Refining a minibinder against a Hymenobacter cytochrome b5 domain-containing protein

The target was a cytochrome b5 domain-containing protein from Hymenobacter, or possibly one domain of it, with this sequence: MSDALTTYTKSQLALRNGQDRDEIWVAYQGNIYDVTRSRLWQRGNHYEHWAGQDLTRELDEDAPHLATVFDKFQIIGTLKS

The starting design was a helical minibinder of 84 residues: SEEDEEVVEFVKMHLKWIERQIEKFSEYPEIVKKLKKRKKEVEKAVKELYKNGFPDEALLKAMGKMLEFQQLVRKFKKEVKKNQ

The two are predicted to dock like this:
């Protein structure tokens, strides 16, 4: 039996941008991924995108090749819609 | 290492994407020429990244060149649409 994943608000997600706090979190398609140790998200930045937000639209529209980058990261929660 | 694997997979995925973009513009030789020139800049940065053992500065440089290529693709997509 696994524990249910925590639901976070957009405000709680926004603090985890690698600038306000050391955690680096990104929401994609309702899931929050911990990318803190990713070399691709150093200091919360990935190309023109910043961690701490829901990037579903940006990644689906601009860079379909990037969506699979989350496959290796732990889902740590869900984003409250 | 696992961190190096992340970078290698990212680079492989991006290079495949670059090839597919060039193929999409195959009807436009002048666009292909410009995209291939930018692809060589990406490849040079990737080669330096691998040669130097994946240091952060080389990674950021390679990602910068990949972003420049992506921006150029967006520009050409708009130009082709406008002329259709």
């Amino acid at each position: 039996m696994s524990d249910a994943l925590t639901t976070y608000t957009k405000s709680q997600l926004a603090l985890r941008n690698g600038q306000d706090r050391d955690e680096i979190w990104v929401a994609y398609q309702g899931n929050i991924y911990d990318v803190t140790r990713s070399r691709l998200w150093q200091r919360g930045n990935h190309y023109e995108h910043w961690a701490g937000q829901d990037l579903t639209r940006e990644l689906d529209e601009d860079a379909p090749h990037l969506a699979t980058v989350f496959d290796k990261f732990q889902i740590i929660g869900t984003l409250k819609s | 290492s696992e961190e190096d694997e992340e970078v290698v997979e990212f680079v492989k995925m991006h290079l495949k994407w670059i090839e597919r973009q060039i193929e999409k513009f195959s009807e436009y030789p002048e666009i292909v020429k410009k995209l291939k020139k930018r692809k060589k800049e990406v490849e040079k940065a990737v080669k330096e990244l691998y040669k130097n053992g994946f240091p952060d500065e080389a990674l950021l440089k390679a990602m910068g060149k990949m972003l420049e290529f992506q921006q150029l693709v967006r520009k050409f997509k708009k130009e082709v649409k406008k002329n259709q």

The site consisted mostly of target loops, including S38, R39, L40, H46, Y47 and E48, beside helical residues such as H65 and L66. The binder faced it with helices 1 and 3. No experiment lies behind this account: all structures and outcomes were computed. Each step made one or more replacements in the best binder so far, called the reference.

Step 1. The change of F to N at position 10 was predicted to help binding. On helix 1, the phenylalanine had rested against target L40, H46, Y47 and L66. Asparagine kept the L40 contact and formed a hydrogen bond to Y47, while binder L67 reached target E48. A small polar side chain may suit this spot better than a bulky ring. This variant became the reference.

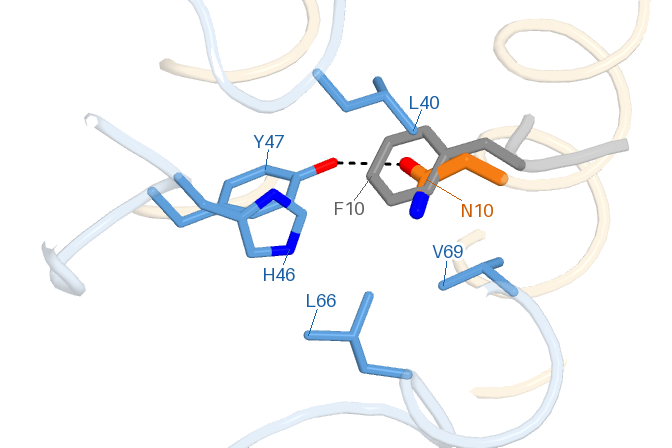
F to N at position 10, with the old side chain in gray, the new one in orange, and target L40, H46, Y47, L66 and V69 in blue. In every panel, a dashed line is a polar contact in that particular model; the text counts only contacts that most of the models share.

Step 2. The variant with N to L at position 10 and R to Q at position 20 lost much of its predicted affinity. It could not be placed reliably on the target and was dropped. Binder R20 had made no lasting contact, so suspicion fell on the leucine, which is close to asparagine in size but lacks its polar amide.

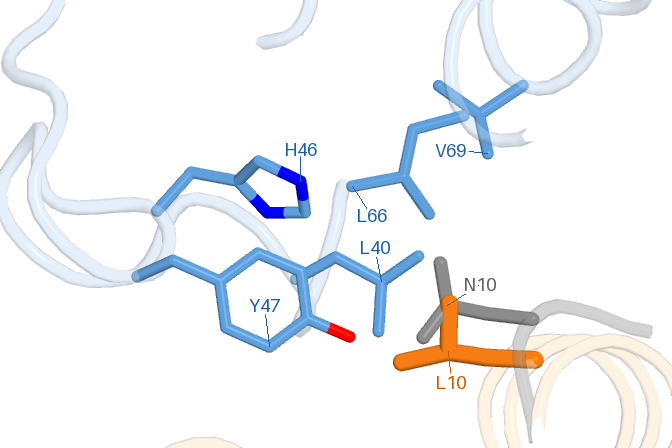
N to L at position 10, beside target L40, H46 and Y47.

Step 3. Applied to the reference, E to R at position 6 and R to D at position 20 strongly disfavored modelled binding. No trustworthy complex emerged, and the reference stood. Binder E6 had hydrogen-bonded to target S38 and lain against L40. A longer, positive side chain probably fitted poorly there, although the two replacements were not separated.

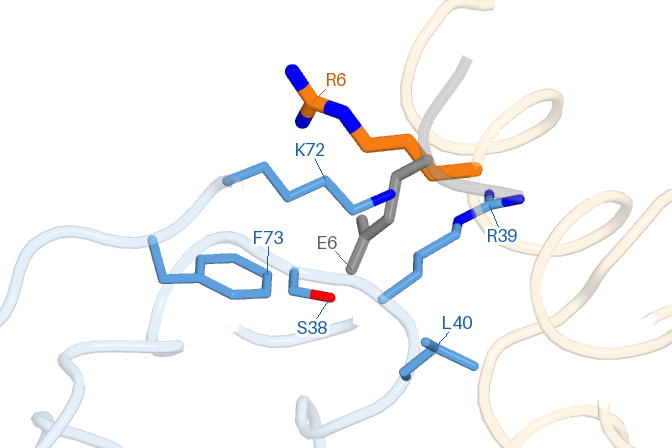
E to R at position 6, near target S38, R39, L40 and K72.

Step 4. Adding E to V at position 5, H to F at position 14 and F to Y at position 54 left expected binding about the same. Position 5 had no steady contact either way. Binder F14 lost the histidine's hydrogen bond to target Y47 but still touched Y47 and P64, adding H65. Position 54 bonded to target R39 through its backbone with either ring. New contacts, including a hydrogen bond from binder Q70 to target E48, may have offset the loss. None of the replacements was kept.

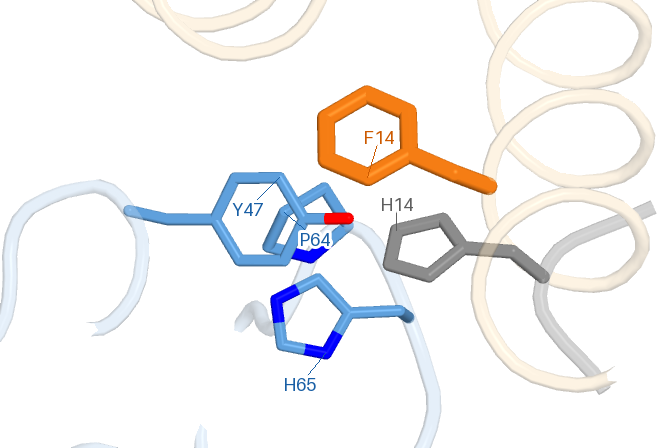
H to F at position 14, with target Y47, P64 and H65.

Step 5. The change of N to K at position 10 was predicted to hurt binding badly. It gave no dependable bound arrangement and was discarded. As the only replacement, lysine was responsible, presumably because a long, charged side chain could not be accommodated where asparagine had met target L40 and Y47.

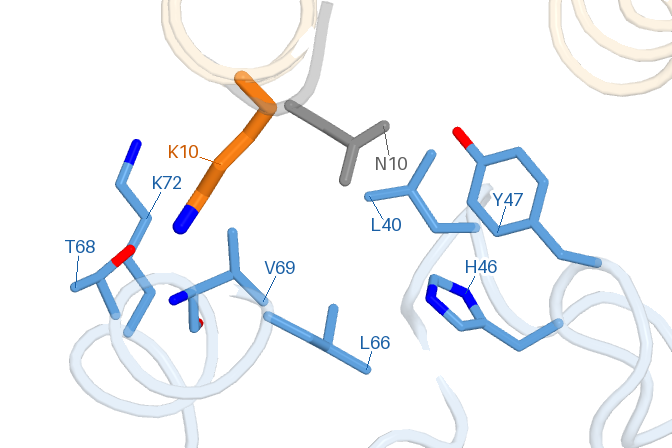
N to K at position 10, overlaid on the earlier design's pose, near target L40, Y47 and K72.

Step 6. The variant with F to Y at position 54 and Q to M at position 70 gained greatly in predicted affinity. On helix 3, the glutamine had hydrogen-bonded to the backbone of target D62. Methionine instead settled against target Y47, H65 and L66, whose rings and aliphatic surface plausibly suit a flexible, nonpolar partner. Binder Y54 kept the backbone bond to target R39, while binder N10 lost its bond to target Y47. Both replacements entered the reference.

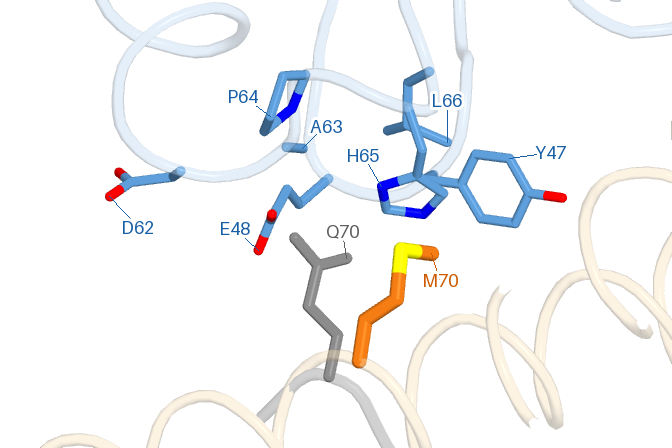
Q to M at position 70, among target Y47, D62, H65 and L66.

Step 7. Applied to the reference, H to V at position 14 and L to Y at position 59 heavily disfavored computed binding. Valine gave up the histidine's hydrogen bond to target Y47 and only grazed Y47 and L66. Tyrosine leaned on target L40 where leucine had met R39, and binder M63 exchanged target L40 for H46. Binder N10 regained its bond to Y47, but a gap at 14, crowding at 59 or both seemed to outweigh that. Neither replacement was kept.

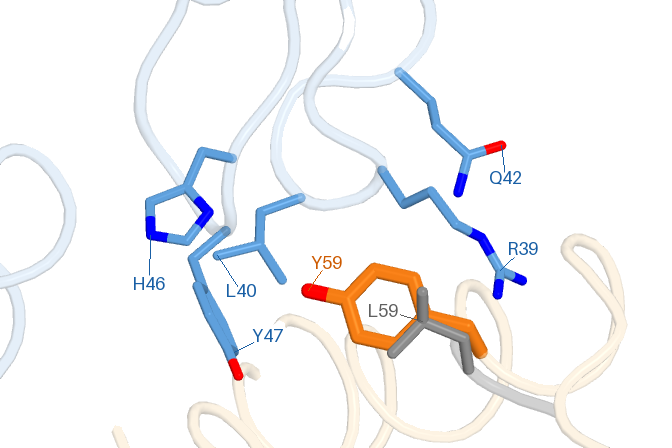
L to Y at position 59, with target R39, L40 and Q42.

Step 8. Adding E to Q at position 3 was expected to make binding little different. Both side chains lay against target R39, and the glutamate had formed no salt bridge with it, which may be why its charge was dispensable. The reference retained E3.

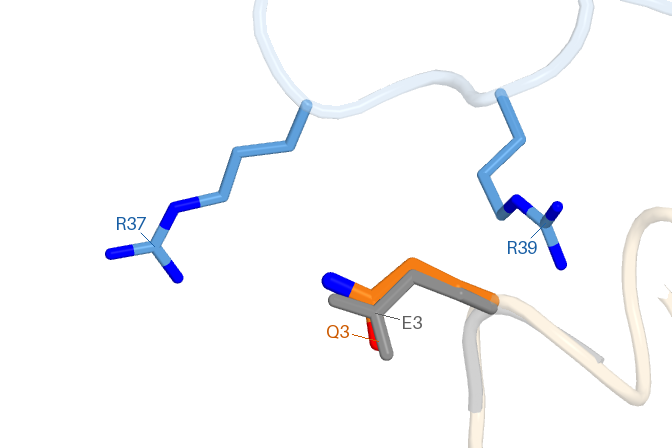
E to Q at position 3, beside target R37 and R39.

Step 9. The changes of N to F at position 10 and Y to F at position 54 were predicted to hurt binding. Both restored starting residues. Binder F10 touched target L40, H46 and Y47, but binder L67 lost target E48, reversing its gain in step 1. Position 54 kept its backbone bond, so the ring at 10 was the likelier cause, despite touching more of the target. The reference stood.

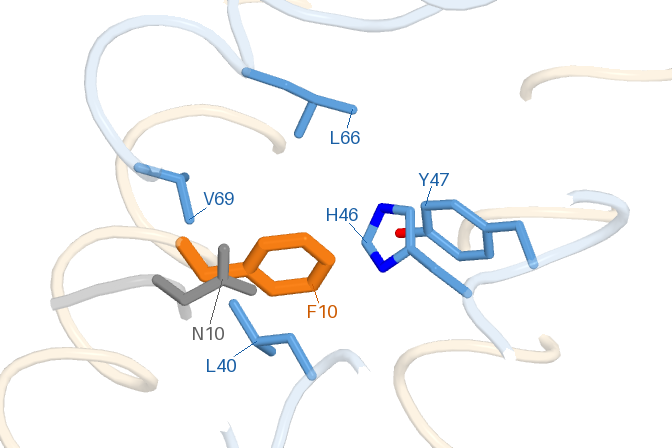
N to F at position 10, with target L40, H46 and Y47.

Step 10. The variant with only Y to F at position 54 roughly kept its predicted affinity. The backbone bond to target R39 persisted, and binder N10 recovered its hydrogen bond to target Y47. With the tyrosine hydroxyl apparently unimportant, the gain in step 6 pointed to binder M70 and the loss in step 9 to binder F10. Y54 stayed in the reference.

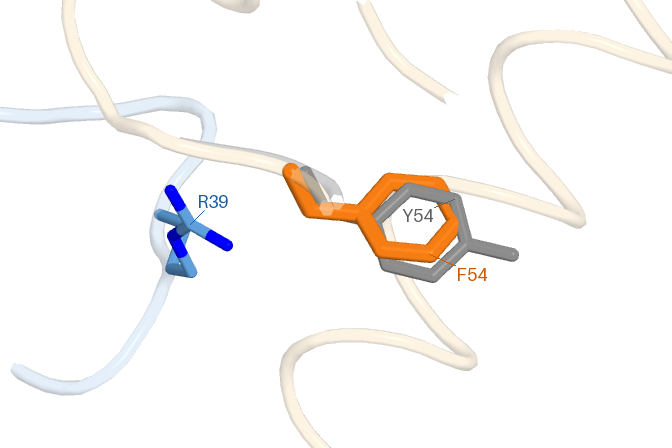
Y to F at position 54, next to target R39.

Step 11. Applied to the reference, M to K at position 63 and M to Q at position 70 sharply disfavored modelled binding. The variant found no reliable placement and was set aside. Binder M63 had covered target L40 and Y47, and binder M70 had covered target Y47, H65 and L66. Charged and polar substitutes probably disrupted this nonpolar patch, though the share of each was unknown.

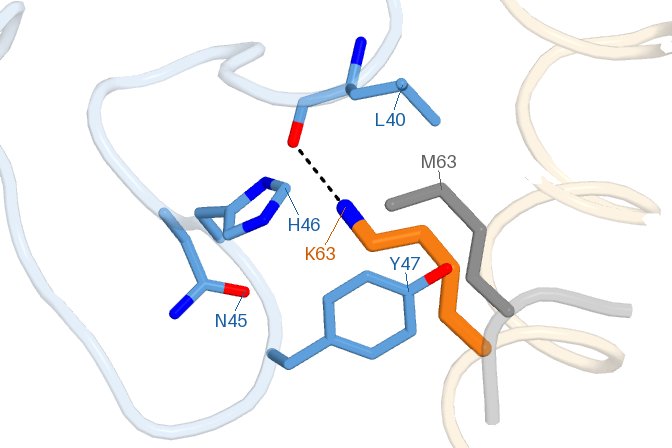
M to K at position 63, facing target L40, H46 and Y47.

Step 12. Adding E to A at position 6 and L to F at position 59 was expected to make binding far weaker. The complex became uncertain, and the reference was unchanged. Alanine could not supply the glutamate's hydrogen bonds to target S38 and the R39 backbone, while phenylalanine brought a rigid ring to where leucine had met R39. Either could have caused the loss.

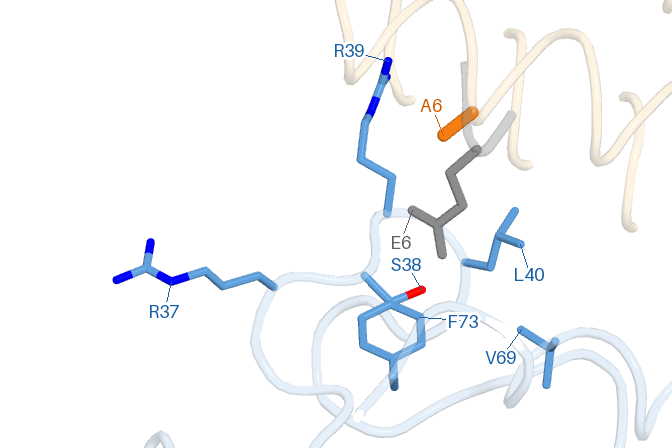
E to A at position 6, overlaid on the earlier design's pose, near target S38, R39, L40 and F73.

Step 13. The changes of D to M at position 4 and E to Q at position 9 were about neutral for predicted binding. Methionine lost the salt bridge to target R39, and glutamine reduced the one with target K72 to a glancing touch. Binder E5 paired with K72 instead, perhaps compensating, and salt bridges open to water often contribute little anyway. Neither replacement was carried forward.

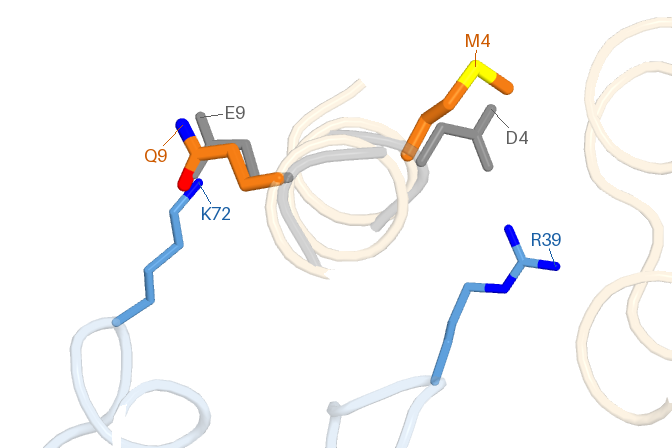
E to Q at position 9 and D to M at position 4, with target R39 and K72.

Step 14. The variant with V to A at position 73 essentially kept its computed affinity. Neither side chain made lasting contact with the target, which probably explained the tolerance. Elsewhere, binder N10 gained a hydrogen bond to target Y47 and binder W17 lost one to target H65. The reference kept its valine.

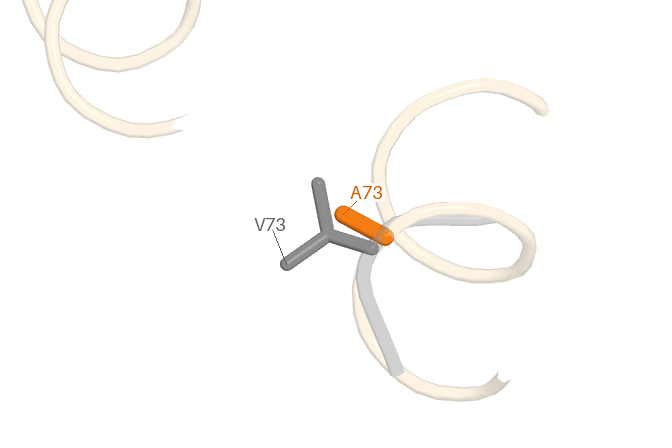
V to A at position 73, with no target residue near enough to draw.

Step 15. Applied to the reference, L to W at position 59 and Q to N at position 71 strongly disfavored predicted binding. No convincing complex formed, and both were dropped. Binder Q71 had only brushed target E48, making the large tryptophan beside target R39 the likelier cause. Tyrosine, phenylalanine and tryptophan at 59 had each accompanied a large loss, suggesting limited room, though each came with another replacement.

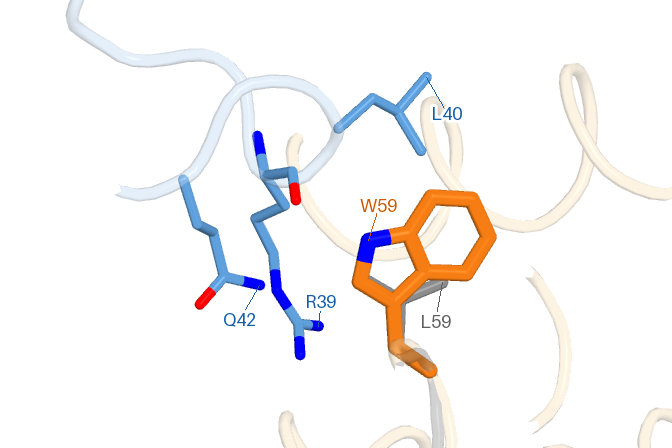
L to W at position 59, overlaid on the earlier design's pose, with target R39, L40 and Q42.

Step 16. Adding N to F at position 10 and R to K at position 38 was expected to make binding much weaker. The ring spread across target L40, H46, Y47, L66 and V69, while binder M70 lost target L66 and binder L67 again lost target E48. It may have competed with the methionine for space. Binder position 38, on helix 2, had no steady target contact, so any part it played went unexplained. The reference stood.

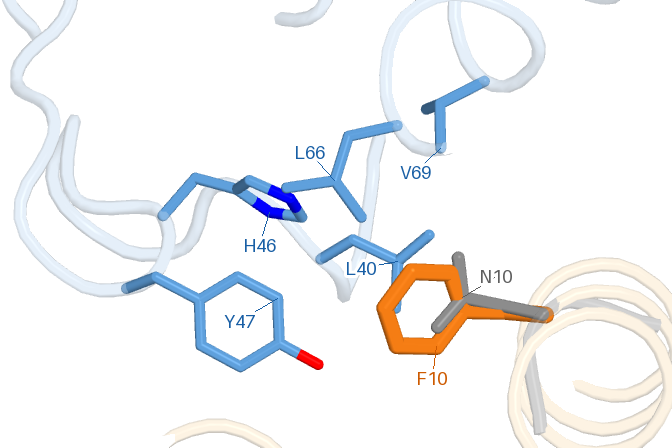
N to F at position 10, among target L40, H46, Y47, L66 and V69.

Step 17. The changes of E to Q at position 3, R to E at position 20 and M to E at position 66 were predicted to help binding greatly. Binder Q3 added a hydrogen bond to the backbone of target R37. Binder E66 still lay against target Y47 and now hydrogen-bonded to it, as did binder N10, while E20 made no steady contact. Because Q3 alone had been neutral, a carboxylate partnering the tyrosine was a plausible source of the gain, but neither E66 nor E20 was tested alone. All three entered the reference.

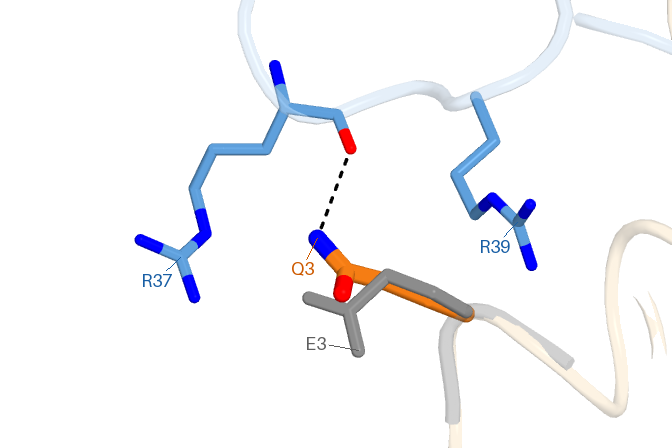
E to Q at position 3, with target R37 and R39.

The design from step 17 was the best overall, with a confidently modelled interface and far better predicted binding than the start. It carried the new residues Q3, N10, E20, Y54, E66 and M70: SEQDEEVVENVKMHLKWIEEQIEKFSEYPEIVKKLKKRKKEVEKAVKELYKNGYPDEALLKAMGKELEFMQLVRKFKKEVKKNQ

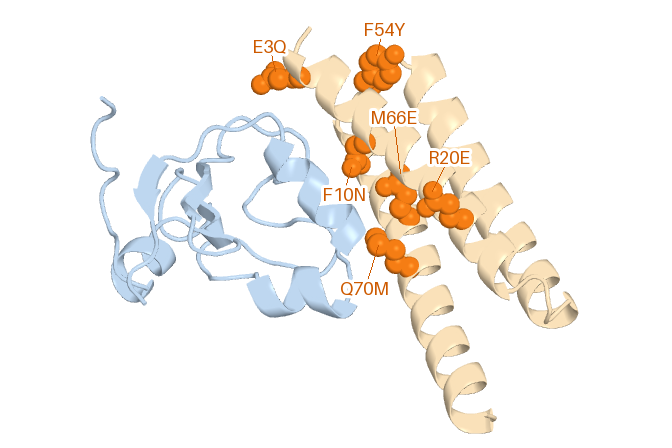
The whole final complex, with the target in pale blue, the binder in pale orange and the side chains that differ from the start as orange spheres.

The predictions favored a binder that surrounded target Y47 with both nonpolar and polar partners. Binder M63, L67 and M70 supplied the packing, with the clearest evidence for methionine at 70, which also reached target H65 and L66. Position 10 did best with small, uncharged, polar asparagine, even though its hydrogen bond came and went. Glutamate at 66 offered Y47 another bond, and a ring at 14 appeared preferable to valine.

Along target S38, R39 and L40, the predictions favored keeping a hydrogen-bonding glutamate at binder position 6 and a leucine at 59, although that evidence came from combined replacements. Position 54 worked through its backbone and accepted either F or Y, and positions 3, 4, 5, 9 and 73 tolerated the replacements tried. The choices to avoid, as modelled, were phenylalanine or lysine at 10 and, less certainly, leucine at 10, arginine or alanine at 6, lysine at 63 and aromatic rings at 59.